User: The target is ClpS, the ATP-dependent Clp protease adaptor protein, from Prolixibacter, and the binder is a nanobody.

Target sequence: MESNLRKVQHVKQQFRMGTQKKKQHSATEEVEKEKRYSLFLHNDDFHSFDYVIDALMDICHHSTQQATQCTYLVHFKGKCDIKQGSMEYLRPMRQALSGRSLKATIK

Starting nanobody: QVQLVESGGGLVQPGGSLRLSCAASGFDPSIGYIESMGWFRQAPGQGLEAVAAIEISGGIIYYADSVKGRFTISRDNSKNTLYLQMNSLRAEDTAVYYCAASLRRRRNPSTRENYWGQGTLVTVSS

Co-folded model of the target and the binder:
């Protein structure tokens, strides 16, 4: 009874962050002043993978690959770091995720 | 108690192949069912990555983009063992590989129970 045909793709967010560190080298000191928090999505037993994937794409601007990877990590590991940034950047995302009945926290 | 035990890791040259196995024990099918199983990996100094997964009832299979076309996940007909066939191995596939399973019990069907194996090391090096 899972959703119909779903293209399952992997996105390795941590590898892309490593690649982007090269691009950000000259601006690193200015970015380091920004307080850095992590937005976590927590597993629930009610929502389909498609529901979670769509929410991550809509709210957190994940690619399909990133959203699918995080969805599987949330499912099996219990939680996933889905976005990093300042409290001001993350709070609206957490609120929007809660508005879709998903459990999210900022640490 | 439910236990997952991985095997099949080892040292292999680039371009080589390995087959990982994950044996599930201690599970009584009459009181519940395995909903999904998967392979995850963690390279030194990196976060956990989902490699491949299978949703049992829907037959849905997931592969990470980095392994598509090279790795194949499968289960045997007894449903006691999960496999990962790894072909065309590369240095970047070096990691500890973990098997995981998500199951539900009839007496508590609203809650998923997640189980993890101890991990098996795969080293791809010349």
């Amino acid at each position: 009874m899972e959703s119909n045909l779903r293209k399952v793709q992997h996105v390795k967010q941590q590898f892309r962050m490593g690649t982007q560190k090269k691009k950000q080298h000259s601006a690193t000191e200015e970015v380091e002043k920004e307080k850095r928090y992590s937005l976590f999505l927590h597993n629930d037993d009610f929502h389909s993978f498609d529901y979670v994937i769509d929410a991550l794409m809509d709210i957190c601007h994940h690619s399909t690959q990133q959203a699918t990877q995080c969805t599987y990590l949330v499912h099996f590991k219990g939680k996933c770091d889905i976005k990093q940034g300042s409290m001001e950047y993350l709070r609206p995302m957490r609120q929007a995720l809660s508005g879709r009945s998903l459990k999210a926290t900022i640490k | 108690q439910v236990q997952l035990v991985e095997s099949g890791g080892g040292l292999v040259q680039p371009g080589g192949s390995l087959r990982l196995s994950c044996a599930a024990s201690g599970f009584d099918p009459s009181i519940g069912y395995i909903e999904s199983m998967g392979w995850f990996r963690q390279a030194p100094g990196q976060g956990l990555e989902a490699v491949a997964a299978i949703e049992i009832s829907g037959g849905i299979i997931y592969y990470a983009d980095s392994v598509k076309g090279r790795f194949t996940i499968s289960r045997d007909n007894s449903k006691n063992t999960l496999y990962l066939q790894m072909n065309s191995l590369r240095a970047e596939d070096t990691a500890v590989y973990y098997c995981a399973a998500s199951l539900r019990r009839r007496r508590n069907p609203s809650t998923r129970e997640n189980y993890w194996g101890q991990g098996t090391l795969v080293t791809v090096s010349s």

Where do they meet?

Expert: The site is mostly helical, including target Phe49, Gln65, Thr68, Gln69, Tyr72, Leu73, His75, Phe76 and Lys77, with Asn43, Asp45 and Gly78 in loops. All structures and binding effects here are computed, not measured. Numbering runs sequentially along each chain and follows no antibody scheme.

User: The first trial changes binder Ile31 to Thr in CDR1. What happens?

Expert: Ile31 has no stable contact with the target. Predicted binding is unchanged, so the starting design remains the baseline. Thr31 makes no lasting contact either, which may explain the tolerance, although the nanobody shifts and its Phe40 meets target Tyr72.

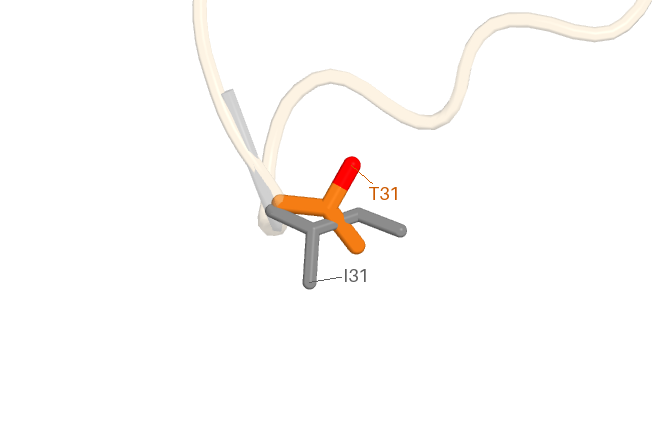
Binder Ile31 to Thr, with the old side chain in gray overlaid on the new in orange; target residues, otherwise blue, are too distant to appear. In every panel, a dashed line is a polar contact in that particular model; a bond that most other predictions lack is treated as absent in the text.

User: What about Ile60 to Glu with Tyr62 to Phe, in CDR2?

Expert: Ile60 grazes target Tyr72, while Tyr62 rests against Thr68 and Tyr72 and hydrogen-bonds to Gln69. The calculation has no clear preference, and the baseline stays. Glu60 has no steady partner, but Phe62 contacts the same three target residues, suggesting that the ring matters more than its hydroxyl.

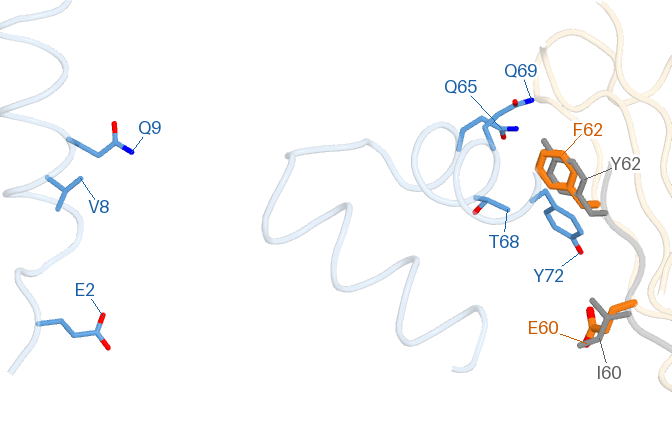
Binder Ile60 to Glu and Tyr62 to Phe, with target residues including Thr68, Gln69 and Tyr72.

User: And Tyr62 to Glu, with Thr111 to Ile in CDR3?

Expert: Tyr62 lies against target Thr68, Gln69 and Tyr72, whereas Thr111 only brushes Asp45. The pair is disfavored by the calculation and is dropped. No reliable pose emerges. Trading an aromatic ring for a charge plausibly costs packing, but the two effects cannot be separated.

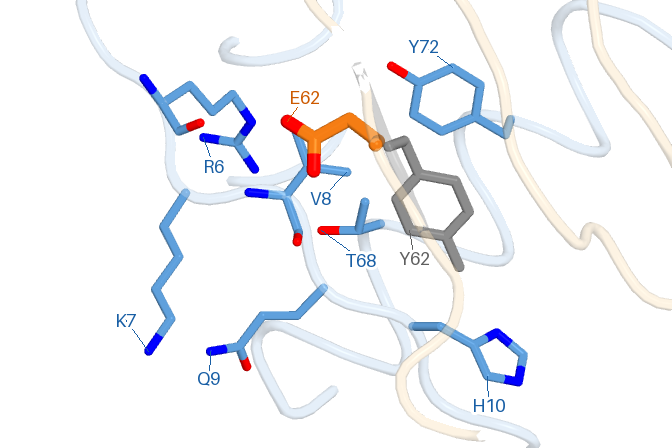
Binder Tyr62 to Glu, overlaid on the earlier pose, with target residues including Thr68 and Tyr72.

User: What does Arg112 to Lys do in CDR3?

Expert: Arg112 forms a salt bridge with target Asp45, hydrogen-bonds to it and to the Asp44 backbone, and leans on His75. The substitution is expected to enhance affinity and enters the baseline. In a shifted pose, Lys112 hydrogen-bonds to target Asn43 and to both the side chain and backbone of His75. Binder Ser102 loses its packing with His75, and binder Arg104 its bond to the Asp45 backbone. Lysine's smaller charged tip may fit better beside His75.

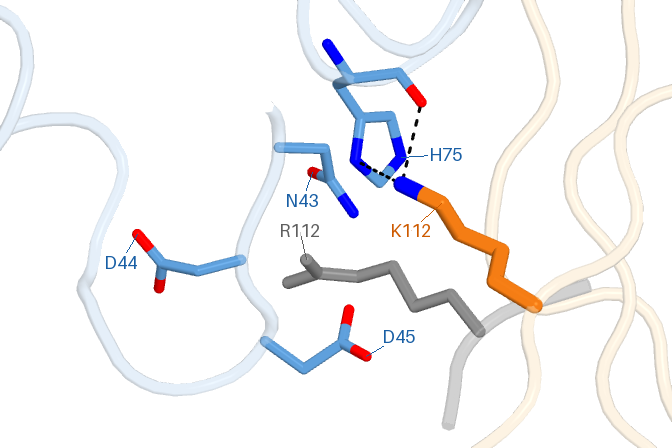
Binder Arg112 to Lys, with target Asn43, Asp44, Asp45 and His75.

User: How about Ile31 to Thr with Ser36 to Asn, both in CDR1?

Expert: Ile31 still lacks a partner, while Ser36 hydrogen-bonds to target His75 and touches Phe76. Predicted binding is improved, and both substitutions are carried forward. Asn36 keeps those contacts and adds packing against His75, while binder Ser102 leaves Phe76 to bond and pack with His75. Asn36 is the likelier contributor, since Thr31 made no difference in the starting design.

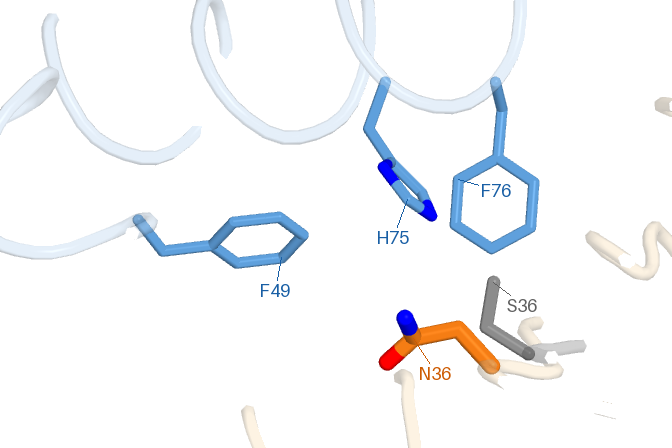
Binder Ser36 to Asn, with target Phe49, His75 and Phe76.

User: What comes of Glu55 to Ile in CDR2?

Expert: Glu55 makes no persistent target contact. The variant underperforms badly in silico and is set aside. It cannot be placed on the target with confidence, so contacts offer no explanation.

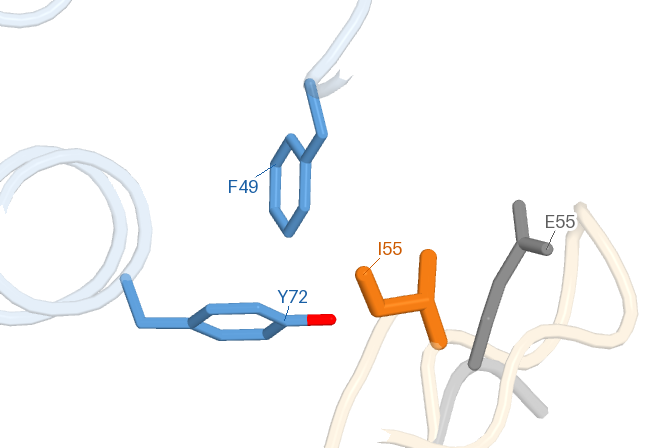
Binder Glu55 to Ile, overlaid on the earlier pose, with target Phe49 and Tyr72.

User: And Arg104 to His in CDR3?

Expert: In the baseline, Arg104 forms a salt bridge with target Asp45. Predicted binding is sharply reduced, so arginine stays. His104 finds no stable partner, the pose moves, and binder Lys112 settles against Asp45. Histidine, shorter and mostly uncharged, probably cannot sustain the charge pairing.

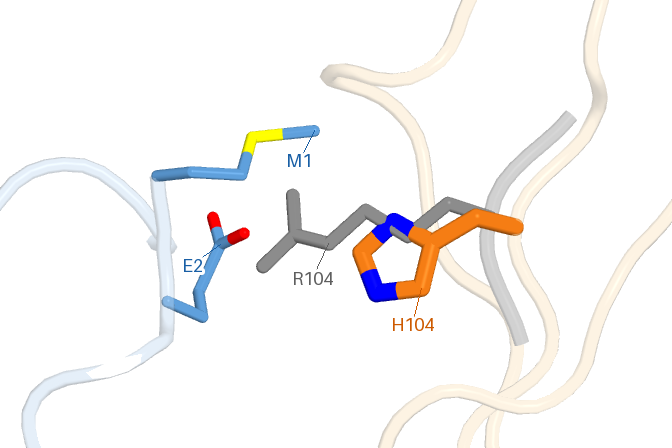
Binder Arg104 to His, with the old binder overlaid on the new pose near target Met1 and Glu2.

User: What about Ala101 to Ser in the same loop?

Expert: Ala101 only just reaches target Phe76. The substitution is favored by the calculation and joins the baseline. Ser101 touches Phe76 just as lightly, so the contacts do not account for the gain.

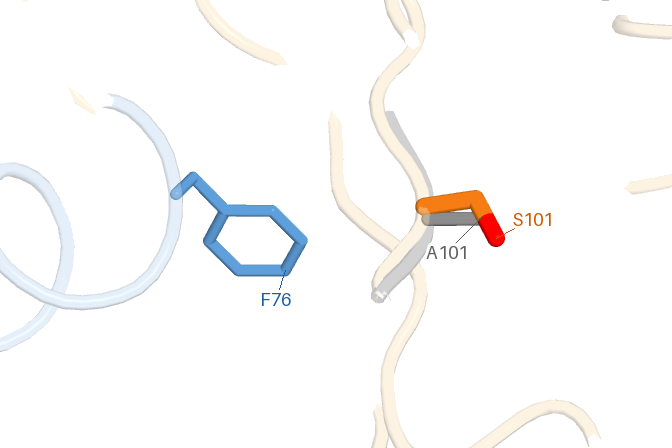
Binder Ala101 to Ser, with target Phe76.

User: How does Asn36 to Ser fare together with Glu55 to Ile?

Expert: Asn36 hydrogen-bonds to target His75 and sits against Phe76, while Glu55 remains unengaged. This pair outperforms the baseline in silico, and both are kept. Ser36 preserves those contacts, and Ile55 packs against target Phe49 and Tyr72. Binder Ala53 also reaches Phe76, while binder Ser102 loosens from His75.

A hydrophobic side chain suits those two aromatic rings, yet Ile55 was strongly disfavored alongside Asn36. It may need the smaller serine to fit, although position 101 also differs between the two trials.

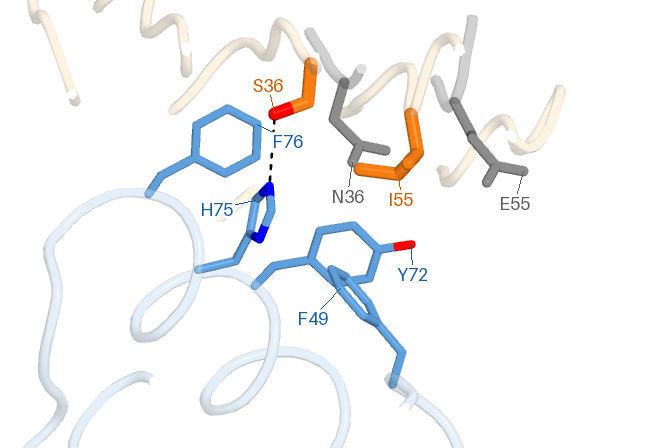
Binder Asn36 to Ser and Glu55 to Ile, with target Phe49, Tyr72, His75 and Phe76.

User: What about Glu35 to Asp in CDR1, with Ser101 to Ala?

Expert: Glu35 hydrogen-bonds to target His75, and Ser101 skims Phe76. Predicted binding is essentially unchanged, and neither substitution is kept. The shorter Asp35 loses the bond, while Ala101 still skims Phe76. Neither that bond nor the Ser101 hydroxyl seems essential here, unless the effects offset each other.

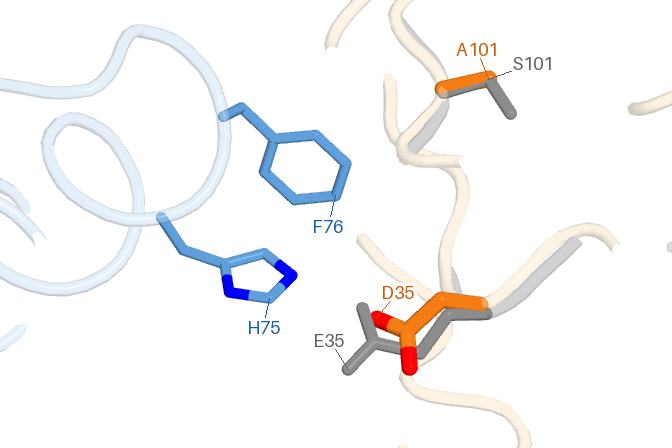
Binder Glu35 to Asp and Ser101 to Ala, with target His75 and Phe76.

User: And Ser110 to Lys in CDR3?

Expert: Ser110 has only marginal contact with target Asp45. No change in affinity is expected, so the baseline holds. Lys110 is equally peripheral and forms no salt bridge, which probably leaves its charge little to contribute.

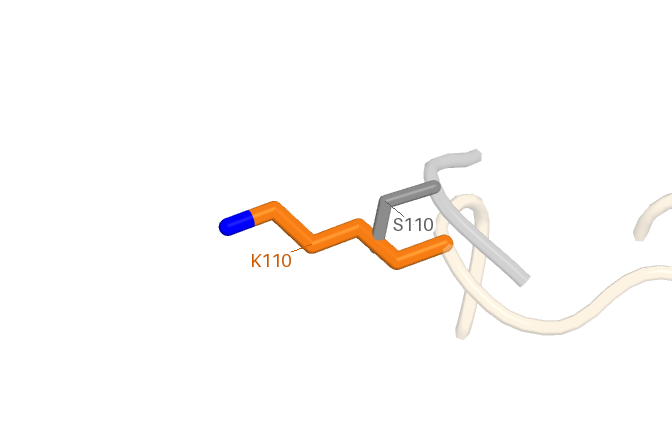
Binder Ser110 to Lys, with no target residue near enough to draw.

User: What does Ser102 to Asn do in that loop?

Expert: Ser102 now lightly touches target His75 and Phe76. The variant performs like the baseline in silico and is not adopted. Asn102 hydrogen-bonds to the side chain and backbone of His75 and presses against Phe76, but binder Asn114 loses its bond to the Phe76 backbone. The gains and the loss may cancel.

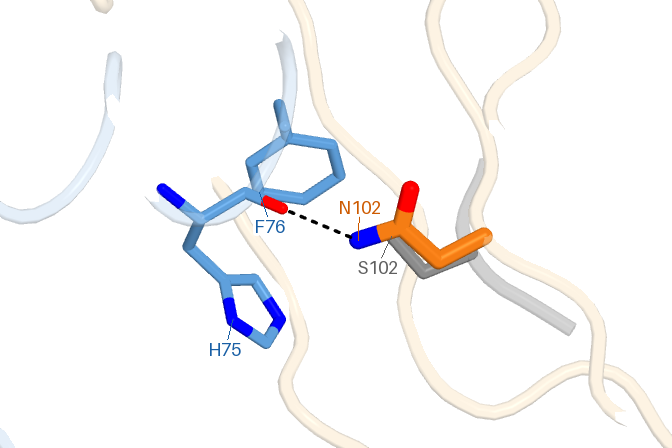
Binder Ser102 to Asn, with target His75 and Phe76.

User: How about Asn114 to Val, also in CDR3?

Expert: Asn114 lies against target Phe76 and bonds to its backbone. The substitution is neither favored nor disfavored by the calculation, so asparagine remains. Val114 keeps the packing without the bond. Binder Lys112 gains a hydrogen bond to target Asn43 and a salt bridge with Asp45, while binder Ala53 parts from Phe76. The backbone bond appears replaceable.

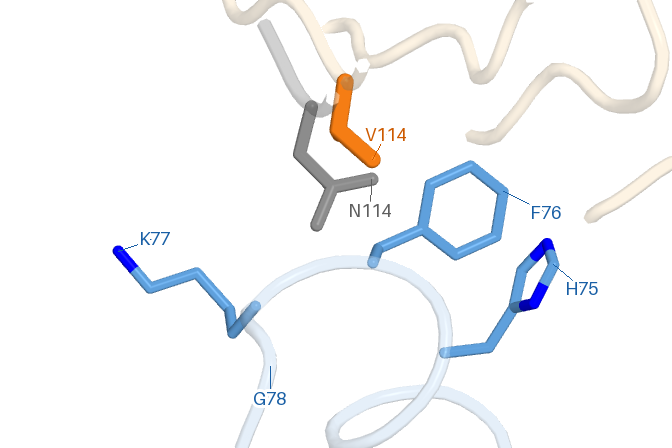
Binder Asn114 to Val, with target His75, Phe76, Lys77 and Gly78.

User: What happens with Ile55 to Asn and Lys112 to Arg?

Expert: Ile55 covers target Phe49 and Tyr72, while Lys112 rests on His75 and bonds to its backbone. The pair is expected to reduce affinity greatly and is discarded. There is no dependable pose to inspect. A polar amide may suit the aromatic patch poorly, and arginine already trailed lysine at 112, so either or both could be responsible.

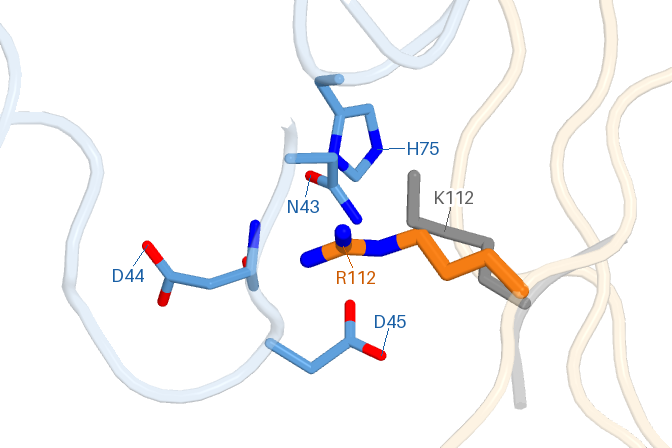
Binder Lys112 to Arg, overlaid on the earlier pose, with target Asn43, Asp44, Asp45 and His75.

User: And Ile55 to Tyr with Ser110 to Thr?

Expert: Ile55 spans target Phe49 and Tyr72, and Ser110 grazes Asp45. The calculation strongly disfavors this variant, leaving the baseline in place. The nanobody shifts, with Tyr55 retaining only Phe49 and Thr110 making no steady contact, though binder Lys112 gains a bond to target Asn43. Tyrosine may be too bulky here. The earlier tolerance at 110 points toward position 55 without proving it.

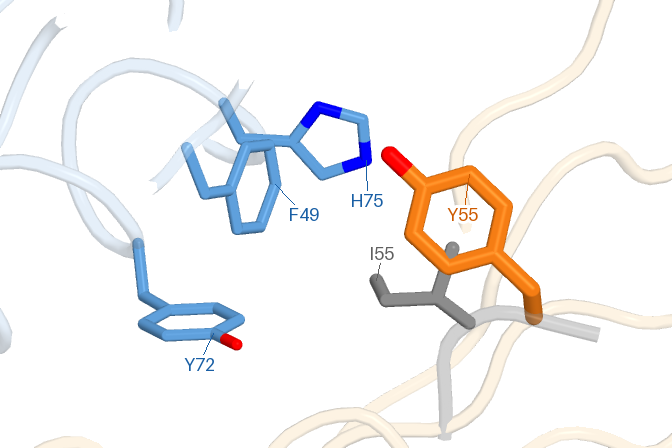
Binder Ile55 to Tyr, with target Phe49, Tyr72 and His75.

User: What about Ser36 to Ile with Ser102 to Thr?

Expert: Ser36 hydrogen-bonds to target His75 and contacts Phe76, while Ser102 brushes both. Predicted binding is greatly reduced, and both serines stay. In an altered pose, Ile36 meets target Phe49, His75 and Phe76 without the hydrogen bond, Thr102 bonds to His75, and binder Lys112 engages Asn43 and Asp45. However, binder Ile55 loses Phe49, and binder Asp65 loses its bond to target Gln65. Ile36 may crowd Ile55 off its patch, though Thr102 could also contribute.

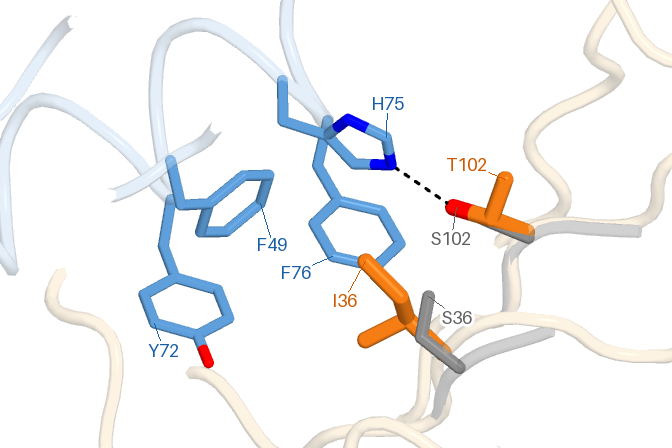
Binder Ser36 to Ile and Ser102 to Thr, with the old binder overlaid on the new pose near target Phe49, Tyr72, His75 and Phe76.

User: Which design comes out best overall?

Expert: It is the baseline from the ninth trial: QVQLVESGGGLVQPGGSLRLSCAASGFDPSTGYIESMGWFRQAPGQGLEAVAAIIISGGIIYYADSVKGRFTISRDNSKNTLYLQMNSLRAEDTAVYYCASSLRRRRNPSTKENYWGQGTLVTVSS

Relative to the start, it carries Ile31 to Thr, Glu55 to Ile, Ala101 to Ser and Arg112 to Lys. Its predicted binding is much improved, and its interface is modelled with confidence.

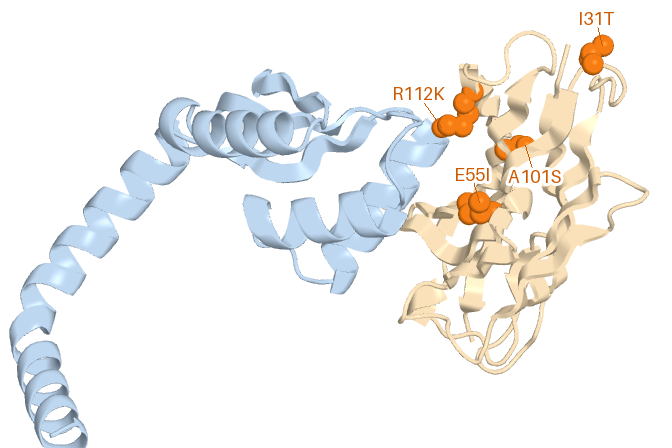
The whole final complex, with the target pale blue, the binder pale orange and side chains that differ from the start as orange spheres.

User: So what does this target want from a binder?

Expert: The predictions favor hydrophobic cover over target Tyr72, Leu73 and Phe76, supplied partly by binder Phe40, Leu48, Ala53, Ala100 and Trp116, which were never varied. Among the tested binder positions, they favor an aromatic ring at 62 and isoleucine at 55 against target Phe49 and Tyr72, paired with a small, polar serine at 36 that bonds to His75. In CDR3, they favor Arg104 opposite target Asp45 and Lys112 beside His75. Serine at 101 is favored in one setting but seems dispensable in another, and positions 31, 35, 60, 102, 110 and 114 each tolerate at least one alternative.

The predictions argue against histidine at binder position 104, arginine at 112, and Ile55 combined with a larger residue at 36. On evidence from paired substitutions only, they also discourage glutamate at 62 and asparagine or tyrosine at 55. Neighboring side chains are best judged together, because the same substitution can be disfavored in one background and belong to the best design in another.